The starting design is a 79-residue helical minibinder that lies across a largely helical surface of the flagellar secretion chaperone FliS.

Target sequence: MTGYNTRNPYQQYQRTAVETGSRGQLVVMLYQGAIRFLARARGHFETGNIEQISNNIIRAQEIIAELLSSLDREVGGEVADNLAALYDYMYRRLIESNLEKKPEPIEEVTQLLRTLLPAWQEAVRQEQAERAASGGVSAAARGQG

Starting design: DDDDDDDDDDPDYYRRLRRLLRDGLGGEFTRLFARFMNGDNDDEEIREIKREARRLMEETHRLFLRKYPKLARELGVRR

Here is the predicted structure of the unmutated complex.
Amino acid sequence: MTGYNTRNPYQQYQRTAVETGSRGQLVVMLYQGAIRFLARARGHFETGNIEQISNNIIRAQEIIAELLSSLDREVGGEVADNLAALYDYMYRRLIESNLEKKPEPIEEVTQLLRTLLPAWQEAVRQEQAERAASGGVSAAARGQG
Amino acid sequence: DDDDDDDDDDPDYYRRLRRLLRDGLGGEFTRLFARFMNGDNDDEEIREIKREARRLMEETHRLFLRKYPKLARELGVRR
């Protein structure tokens, strides 16, 4: 009876939010995931769990690599160039942390992500607010003049 | 009675998020952020957020150009 519970409705809530969210919201979620993985890796230094240190660093690196490869350098100009350099720097610092088993590069990359996260969050908030104001008018095609 | 949630949160979940980003959202998120960073008319709090982000990106960009000149050339095709 109870062993036949094969559905998890909470995963459905997460999928719906991701699939209907804006592209900027997706970036915020990825930043938060990377920060979370790095915090876990940092914590595993306290117990010396080398496998979990490596696994969590790699998961953060996968997020950072995707952010880097998804940048559109033609559209973003100098801001995109600076982001690309920053993401590449983060990736390389995490390689060093994993190879040398030193926590300091993890702390550094975590801080870089935490410094940028509010900028992304505010960018998303402003875009959504602008869409709501324009979308109400644009969707009705009445306020376009 | 300890947390058994070690870190199995779901590598598939973040793999799906990455896939969504790759599959056509790259230019749009780049444009969103560049527009935000280049905009004006902000509260002082937002201006401080932008100032800190801009300093970080510019300093890292200069460090990156100095430390990895080959990669900087490949990334800086716009020059």
């Amino acid at each position: 009876m109870t062993g036949y519970n094969t559905r998890n409705p909470y995963q459905q809530y997460q999928r719906t939010a991701v699939e209907t969210g804006s592209r900027g919201q997706l970036v915020v979620m990825l930043y938060q995931g990377a920060i979370r993985f790095l915090a876990r890796a940092r914590g595993h230094f306290e117990t010396g769990n080398i496998e979990q240190i490596s696994n969590n660093i790699i998961r953060a690196q996968e997020i950072i690599a995707e952010l880097l490869s998804s940048l559109d350098r033609e559209v973003g100009g100098e801001v995109a160039d600076n982001l690309a350099a920053l993401y590449d720097y983060m990736y390389r610092r995490l390689i060093e942390s994993n190879l040398e088993k030193k926590p300091e590069p993890i702390e550094e990359v975590t801080q870089l992500l935490r410094t940028l996260l509010p900028a992304w969050q505010e960018a998303v908030r402003q875009e959504q607010a602008e869409r709501a104001a324009s979308g109400g008018v644009s969707a009705a095609a009445r306020g376009q003049g | 009675d300890d947390d058994d949630d070690d870190d199995d949160d779901d590598p598939d979940y973040y793999r799906r998020l990455r896939r969504l980003l790759r599959d056509g959202l790259g230019g749009e998120f780049t444009r969103l952020f560049a527009r935000f960073m280049n905009g004006d008319n902000d509260d002082e709090e937002i201006r401080e957020i932008k100032r800190e982000a801009r300093r970080l990106m510019e300093e890292t960009h200069r460090l990156f150009l100095r430390k990895y000149p080959k990669l900087a050339r490949e990334l800086g095709v716009r020059r």

In the binder's first helix, Tyr14, Leu17 and Leu21 cover a nonpolar patch that includes the target's Leu26, Leu30 and Phe37, while Arg18 and Arg22 form salt bridges to the target's Glu62 and Glu66. The second helix sets Phe29 and Phe33 against the target's Trp120. The third runs past the target's Asn82, Leu86 and Tyr89, and the following loop and fourth helix reach the target's Arg92.

All structures and binding effects described here are computed, and none has been measured. Mutations always refer to the binder, and each candidate is built on and compared with the running best, initially the starting design.

## Candidate 1

Problem: What does Glu58→Leu/Leu63→Glu, both in the third helix, do to predicted binding?

Solution: The pair is computed to be favorable and becomes the running best. Position 58 has no lasting contact with the target as either residue. Leu63 has none either, but Glu63 lies against the target's Tyr89. An acid may suit this area, near the target's Arg92 and Arg93, although no salt bridge appears. Neither mutation can be credited alone.

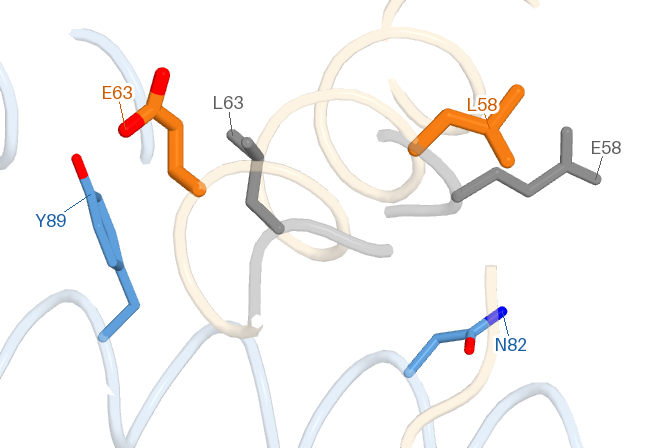
Glu58→Leu/Leu63→Glu is shown near the target's Asn82 and Tyr89, with old side chains gray, new ones orange and target residues blue. In every panel, a dashed line is a polar contact in that particular model; the description keeps to bonds found in a majority of the models.

## Candidate 2

Problem: How does His61→Arg, in the third helix, fare?

Solution: It is predicted to improve binding and is carried forward. His61 makes no persistent contact, whereas Arg61 hydrogen-bonds to the target's Asn82. The longer, flexible side chain probably brings a donor within reach of that amide. Nearby, the binder's Met57 gains contact with the target's Leu83, and its Lys67 with the target's Tyr89.

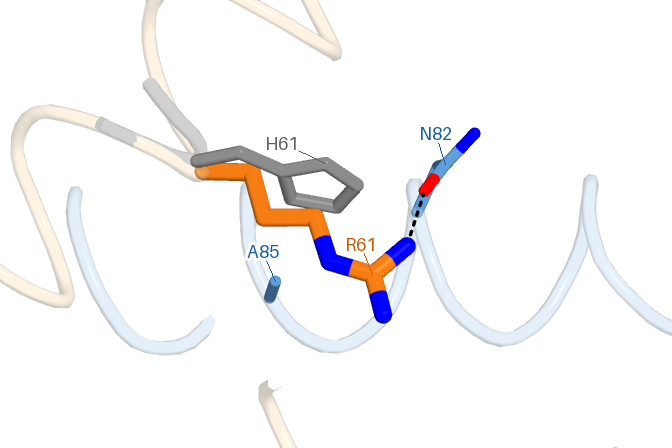
His61→Arg is shown with the target's Asn82 and Ala85.

## Candidate 3

Problem: What follows from Lys67→Arg, late in the third helix?

Solution: Predicted affinity is essentially unchanged, and the running best stands. Both side chains rest against the target's Tyr89 and Arg93, and both put a positive charge close to that arginine. The swap seems to preserve the packing and any repulsion alike.

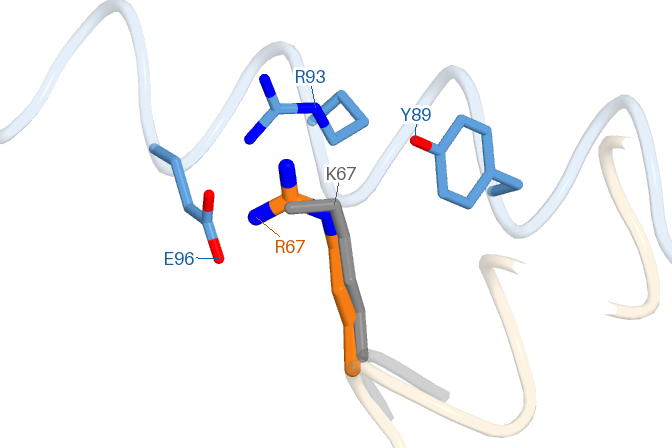
Lys67→Arg is shown with the target's Tyr89, Arg93 and Glu96.

## Candidate 4

Problem: What is the effect of Gly27→Val/Tyr68→Asn, in the second helix and the loop after the third?

Solution: This candidate is expected to be a weaker binder and is dropped. Val27 meets the target's Asp72, which glycine only grazes. Tyr68 lies against the target's Tyr89, Arg92 and Glu96 and hydrogen-bonds to the glutamate, but the shorter Asn68 keeps none of this. The binder's Glu63 and Lys67 also lose the target's Tyr89. Position 68 is the likelier cause, though the pair leaves that uncertain.

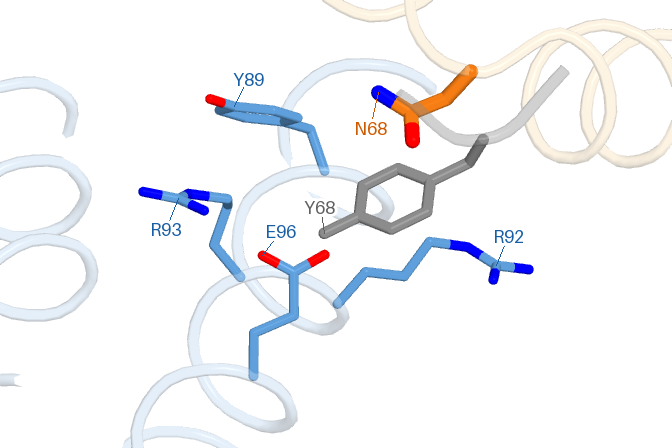
Tyr68→Asn is shown with the target's Tyr89, Arg92, Arg93 and Glu96.

## Candidate 5

Problem: Does Phe29→His, in the second helix, alter predicted binding?

Solution: The predicted effect is neutral, so Phe29 stays. Phenylalanine sits among the target's Arg23, Val27, Ser70, Leu71 and Trp120. Histidine loses the leucine contact, keeps the rest and adds a hydrogen bond to the serine. The polar gain may offset the nonpolar loss.

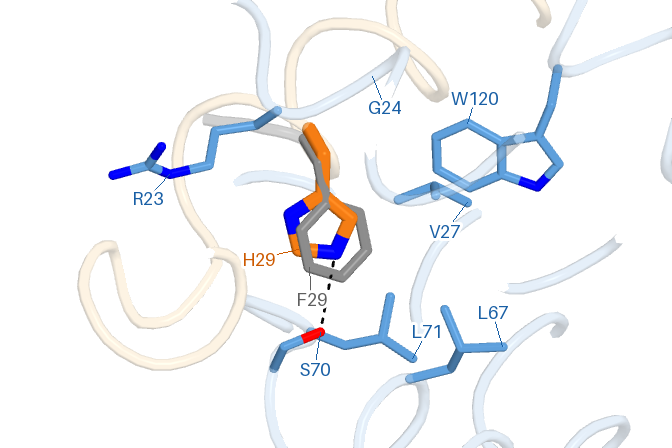
Phe29→His is shown with target residues including Arg23, Val27, Ser70, Leu71 and Trp120.

## Candidate 6

Problem: What happens with Leu20→Glu, in the first helix?

Solution: Computed binding stays about level, and the mutation is not kept. Leu20 only brushes the target's Arg23 and Leu26, and Glu20 is just as loosely placed by the target's Val18 and Leu26. A position so peripheral can apparently take either a nonpolar or a charged residue.

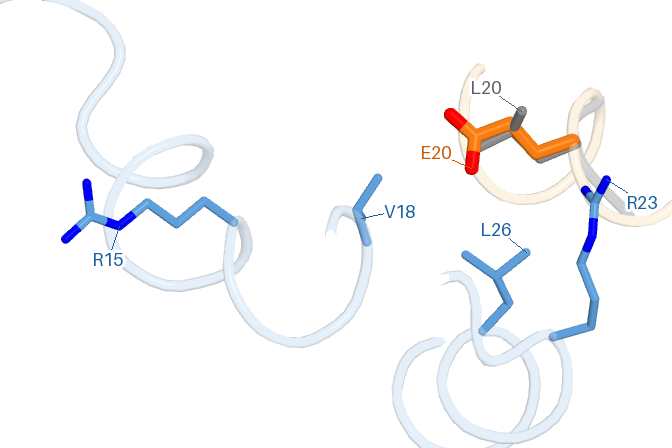
Leu20→Glu is shown with the target's Arg15, Val18, Arg23 and Leu26.

## Candidate 7

Problem: How does Glu63→Phe, in the third helix, compare?

Solution: It is predicted to impair binding, so Glu63 remains. Phe63 still touches the target's Tyr89, but the binder's Lys67 and Tyr68 no longer do. The bulky ring may displace its neighbors, and it also removes a negative charge near the target's arginines. A preference for glutamate here would fit candidate 1 too.

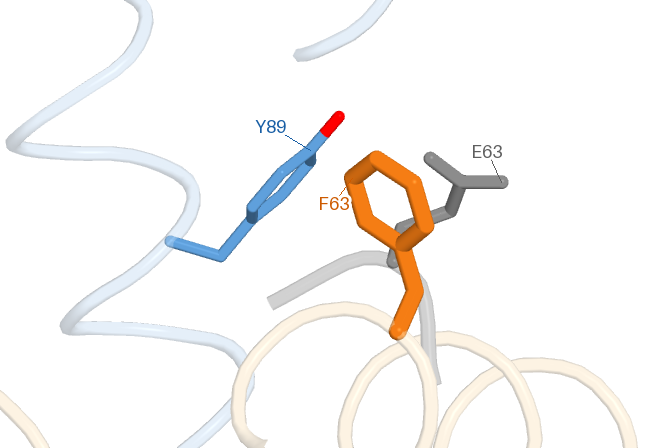
Glu63→Phe is shown with the target's Tyr89.

## Candidate 8

Problem: What does Phe64→Tyr, in the third helix, do?

Solution: Predicted affinity is higher, and this becomes the running best. Both rings lie against the target's Ala85, Asp88 and Tyr89, but tyrosine's hydroxyl adds a hydrogen bond to the aspartate. Gaining a polar bond while keeping the ring's size and fit is the likely benefit. The binder's Leu75 also gains contact with the target's Ala84 and a backbone hydrogen bond to the target's Arg73.

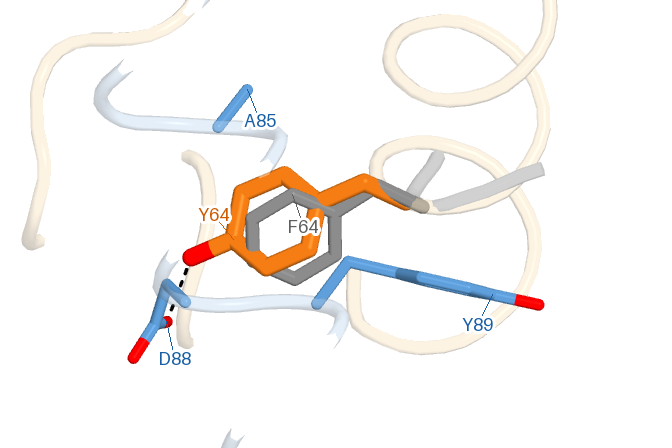
Phe64→Tyr is shown with the target's Ala85, Asp88 and Tyr89.

## Candidate 9

Problem: What is the outcome of Tyr64→Arg at the same position?

Solution: The mutation is computed to be unfavorable, and Tyr64 is retained. Arginine still touches the target's Ala85 and Tyr89 and replaces the hydrogen bond to the target's Asp88 with a salt bridge. However, it gives up the ring and brings positive charge near the target's Arg92, while the binder's Leu75 loses its backbone bond. These costs appear to outweigh the ion pair.

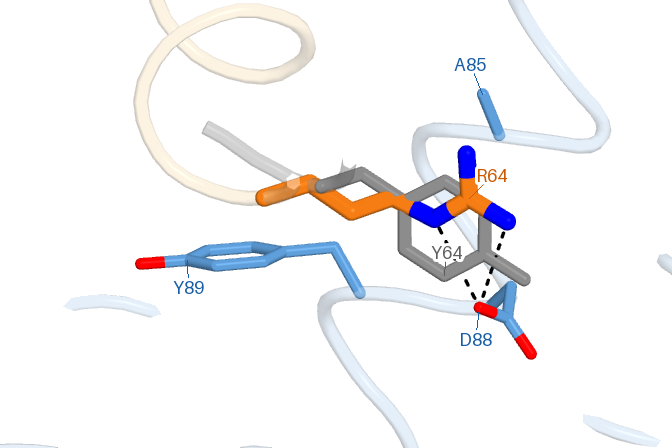
Tyr64→Arg is shown with the target's Ala85, Asp88 and Tyr89.

## Candidate 10

Problem: How does Asp9→Leu/Leu20→Glu, in the N-terminal tail and first helix, fare?

Solution: There is no clear change in predicted affinity, and neither mutation is kept. Asp9 forms salt bridges with the target's Arg36 and Arg40, whereas Leu9 simply lies against them and the target's Phe37. The binder's Asp4 picks up a bridge to the target's Arg40, perhaps compensating. Position 20 touches the target's Leu26 as either residue.

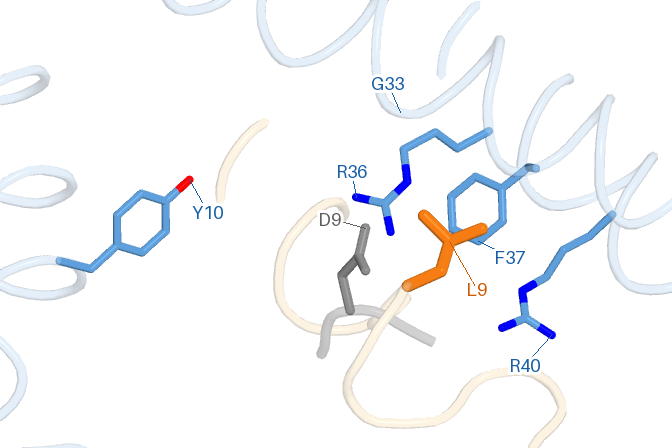
Asp9→Leu is shown with target residues including Arg36, Phe37 and Arg40.

## Candidate 11

Problem: What does Asp9→Asn, in the tail, do to predicted binding?

Solution: The computed effect is negligible, and Asp9 stays. Uncharged Asn9 loses the salt bridges and settles on no target residue, but the binder's Asp10 now pairs with the target's Arg36. The tail's many aspartates seem able to stand in for one another.

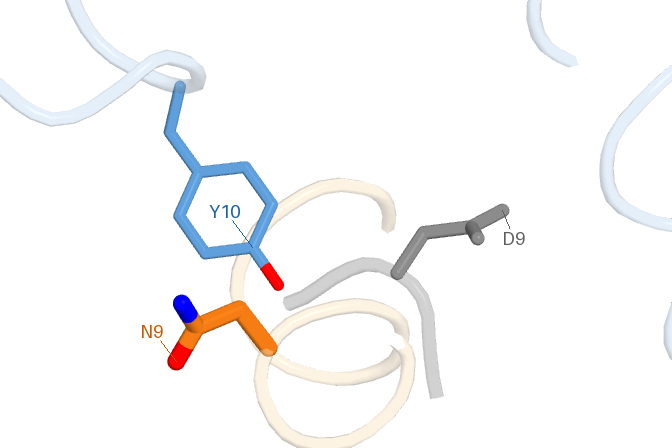
Asp9→Asn is shown near the target's Tyr10, with the old binder overlaid on the new pose.

## Candidate 12

Problem: What follows from Asp6→Gly, also in the tail?

Solution: This candidate is expected to bind about as well as the running best, which stands. Neither residue keeps contact with the target, so removing the side chain probably costs the interface little.

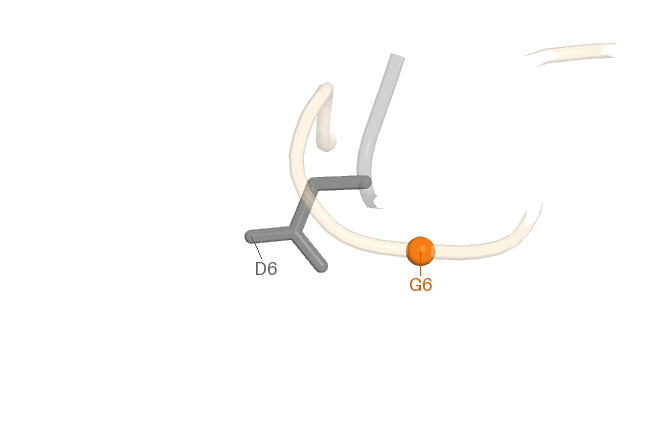
Asp6→Gly is shown with no target residue near enough to draw.

## Candidate 13

Problem: What is the effect of Tyr68→His/Leu75→Tyr, in the loop after the third helix and in the fourth helix?

Solution: The predicted effect is strongly negative, and both are discarded. His68 loses tyrosine's contacts with the target's Tyr89 and Arg92 and its hydrogen bond to the target's Glu96. Tyr75 keeps leucine's contacts with the target's Ala84 and Asp88, hydrogen-bonds to that aspartate and reaches the target's Ala85, but loses the backbone bond to the target's Arg73. Either mutation could contribute, though the loss at position 68 echoes candidate 4.

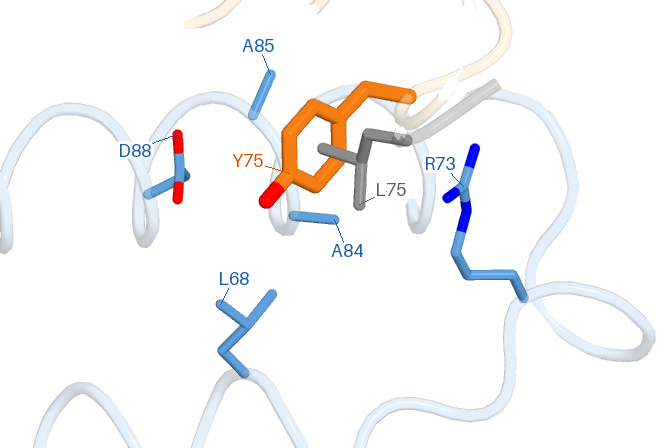
Leu75→Tyr is shown with target residues including Arg73, Ala84, Ala85 and Asp88, with the old binder overlaid on the new pose.

## Candidate 14

Problem: How does Tyr68→Leu fare on its own?

Solution: Predicted affinity is much lower, so Tyr68 stays. Leucine still touches the target's Tyr89 and Arg92 but cannot hydrogen-bond to the target's Glu96. The binder's Leu75 again loses its backbone bond. Nonpolar contact alone seems insufficient here. Since asparagine and histidine also miss the glutamate, tyrosine's combination of a long ring and a terminal hydroxyl is probably what counts.

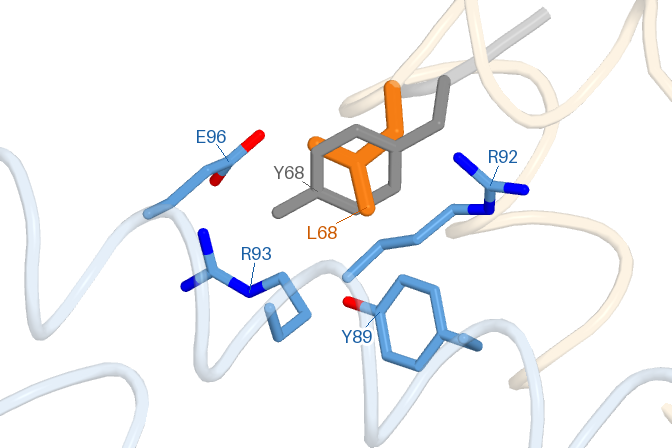
Tyr68→Leu is shown with the target's Tyr89, Arg92, Arg93 and Glu96, with the old binder overlaid on the new pose.

## Candidate 15

Problem: Does Ala34→Tyr, in the second helix, alter predicted binding?

Solution: It is computed to make little difference and is not adopted. Alanine and tyrosine both touch the target's Gly76 and Val79. There appears to be room for the ring, but it finds no new partner.

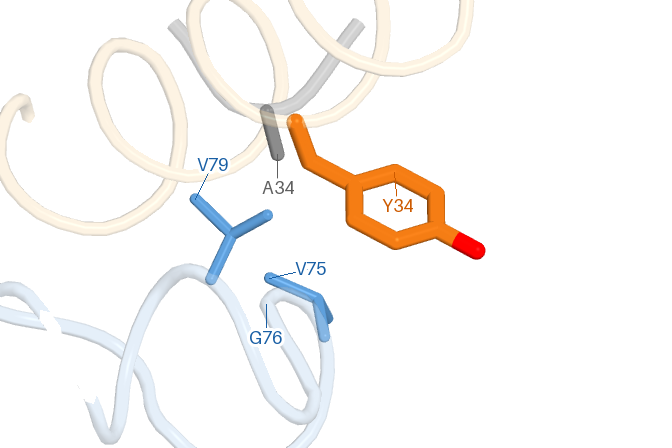
Ala34→Tyr is shown with the target's Val75, Gly76 and Val79.

## Candidate 16

Problem: What happens with Tyr64→Trp, in the third helix?

Solution: A weaker binder is expected, and Tyr64 remains. Tryptophan keeps the contacts with the target's Ala85, Asp88 and Tyr89 and also hydrogen-bonds to the aspartate, so its own contacts do not explain the result. The binder's Leu75 and Val77, however, lose the target's Ala84 and Ala85, respectively. The larger ring may crowd the binder's C-terminal end.

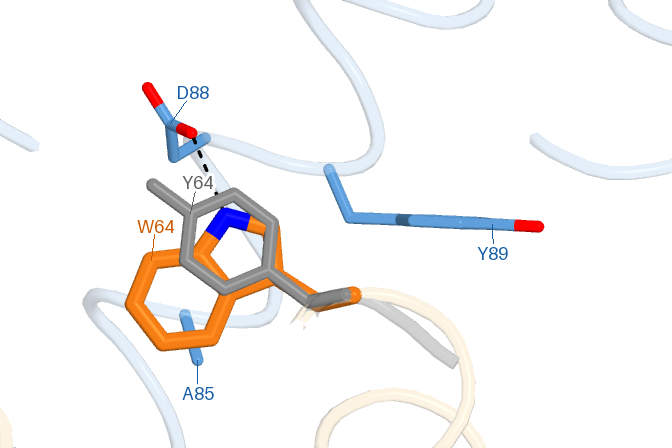
Tyr64→Trp is shown with the target's Ala85, Asp88 and Tyr89.

## Candidate 17

Problem: How does Thr60→Ile, in the third helix, compare?

Solution: Predicted binding holds steady, and Thr60 stays. Isoleucine keeps threonine's contacts with the target's Leu86 and Tyr89 and also reaches the target's Leu112. Meanwhile, the binder's Leu56 loses the target's Leu86, so the packing may merely be redistributed.

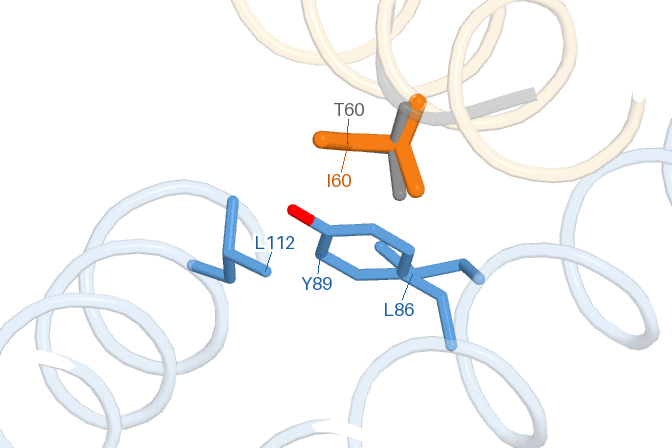
Thr60→Ile is shown with the target's Leu86, Tyr89 and Leu112.

## Candidate 18

Problem: What does Asp9→Leu/Leu17→Met, in the tail and first helix, do?

Solution: The pair is computed to be roughly neutral, leaving the running best in place. Leu9 again trades salt bridges for packing against the target's Arg36, Phe37 and Arg40. Met17 keeps leucine's contacts with the target's Met29 and Leu30 and adds the target's Leu26. Both substitutions seem tolerated, though their separate effects are unresolved.

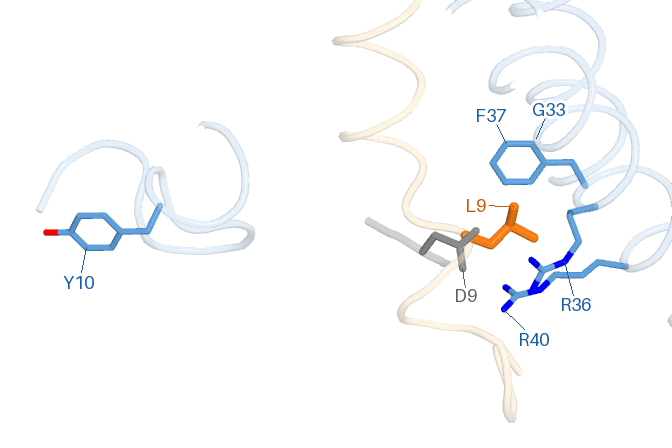
Asp9→Leu is shown with target residues including Gly33, Arg36, Phe37 and Arg40.

## What FliS wants from a binder

The overall best is candidate 8, which carries Glu58→Leu/His61→Arg/Leu63→Glu/Phe64→Tyr. It is predicted to bind far better than the starting design, and its interface is modelled with confidence.

Final design: DDDDDDDDDDPDYYRRLRRLLRDGLGGEFTRLFARFMNGDNDDEEIREIKREARRLMLETRREYLRKYPKLARELGVRR

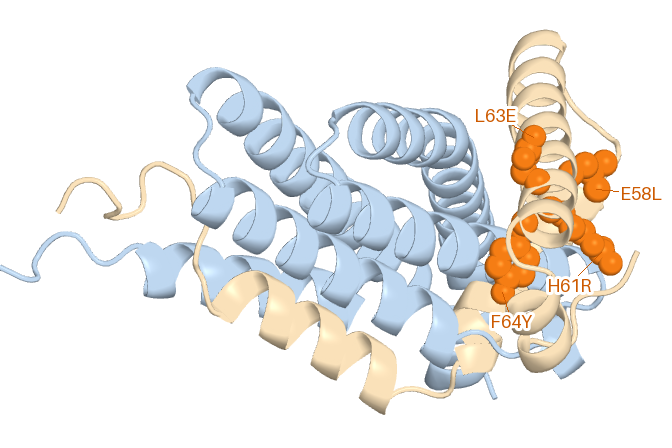
The final complex is shown with the target pale blue, the binder pale orange and side chains that differ from the start as orange spheres.

The modelled interface rests on the binder's Tyr14, Leu17, Leu21, Phe29, Phe33, Phe36, Leu56 and Met57, which cover largely nonpolar target surface, while Arg18 and Arg22 pair with the target's Glu62 and Glu66. Most of these are untested by mutation. The swaps at binder positions 6, 9, 17, 20, 29, 34, 60 and 67 bring no clear predicted gain or loss.

The predictions are most selective along the target's helix from Asn82 to Glu96. They favor a long donor, arginine, at binder position 61 for the target's Asn82, and glutamate over phenylalanine at 63 beside the target's Tyr89. At binder positions 64 and 68 they favor tyrosines, whose rings lie against the target while their hydroxyls reach its Asp88 and Glu96. They disfavor extra bulk or positive charge at 64 and, above all, giving up the tyrosine at 68.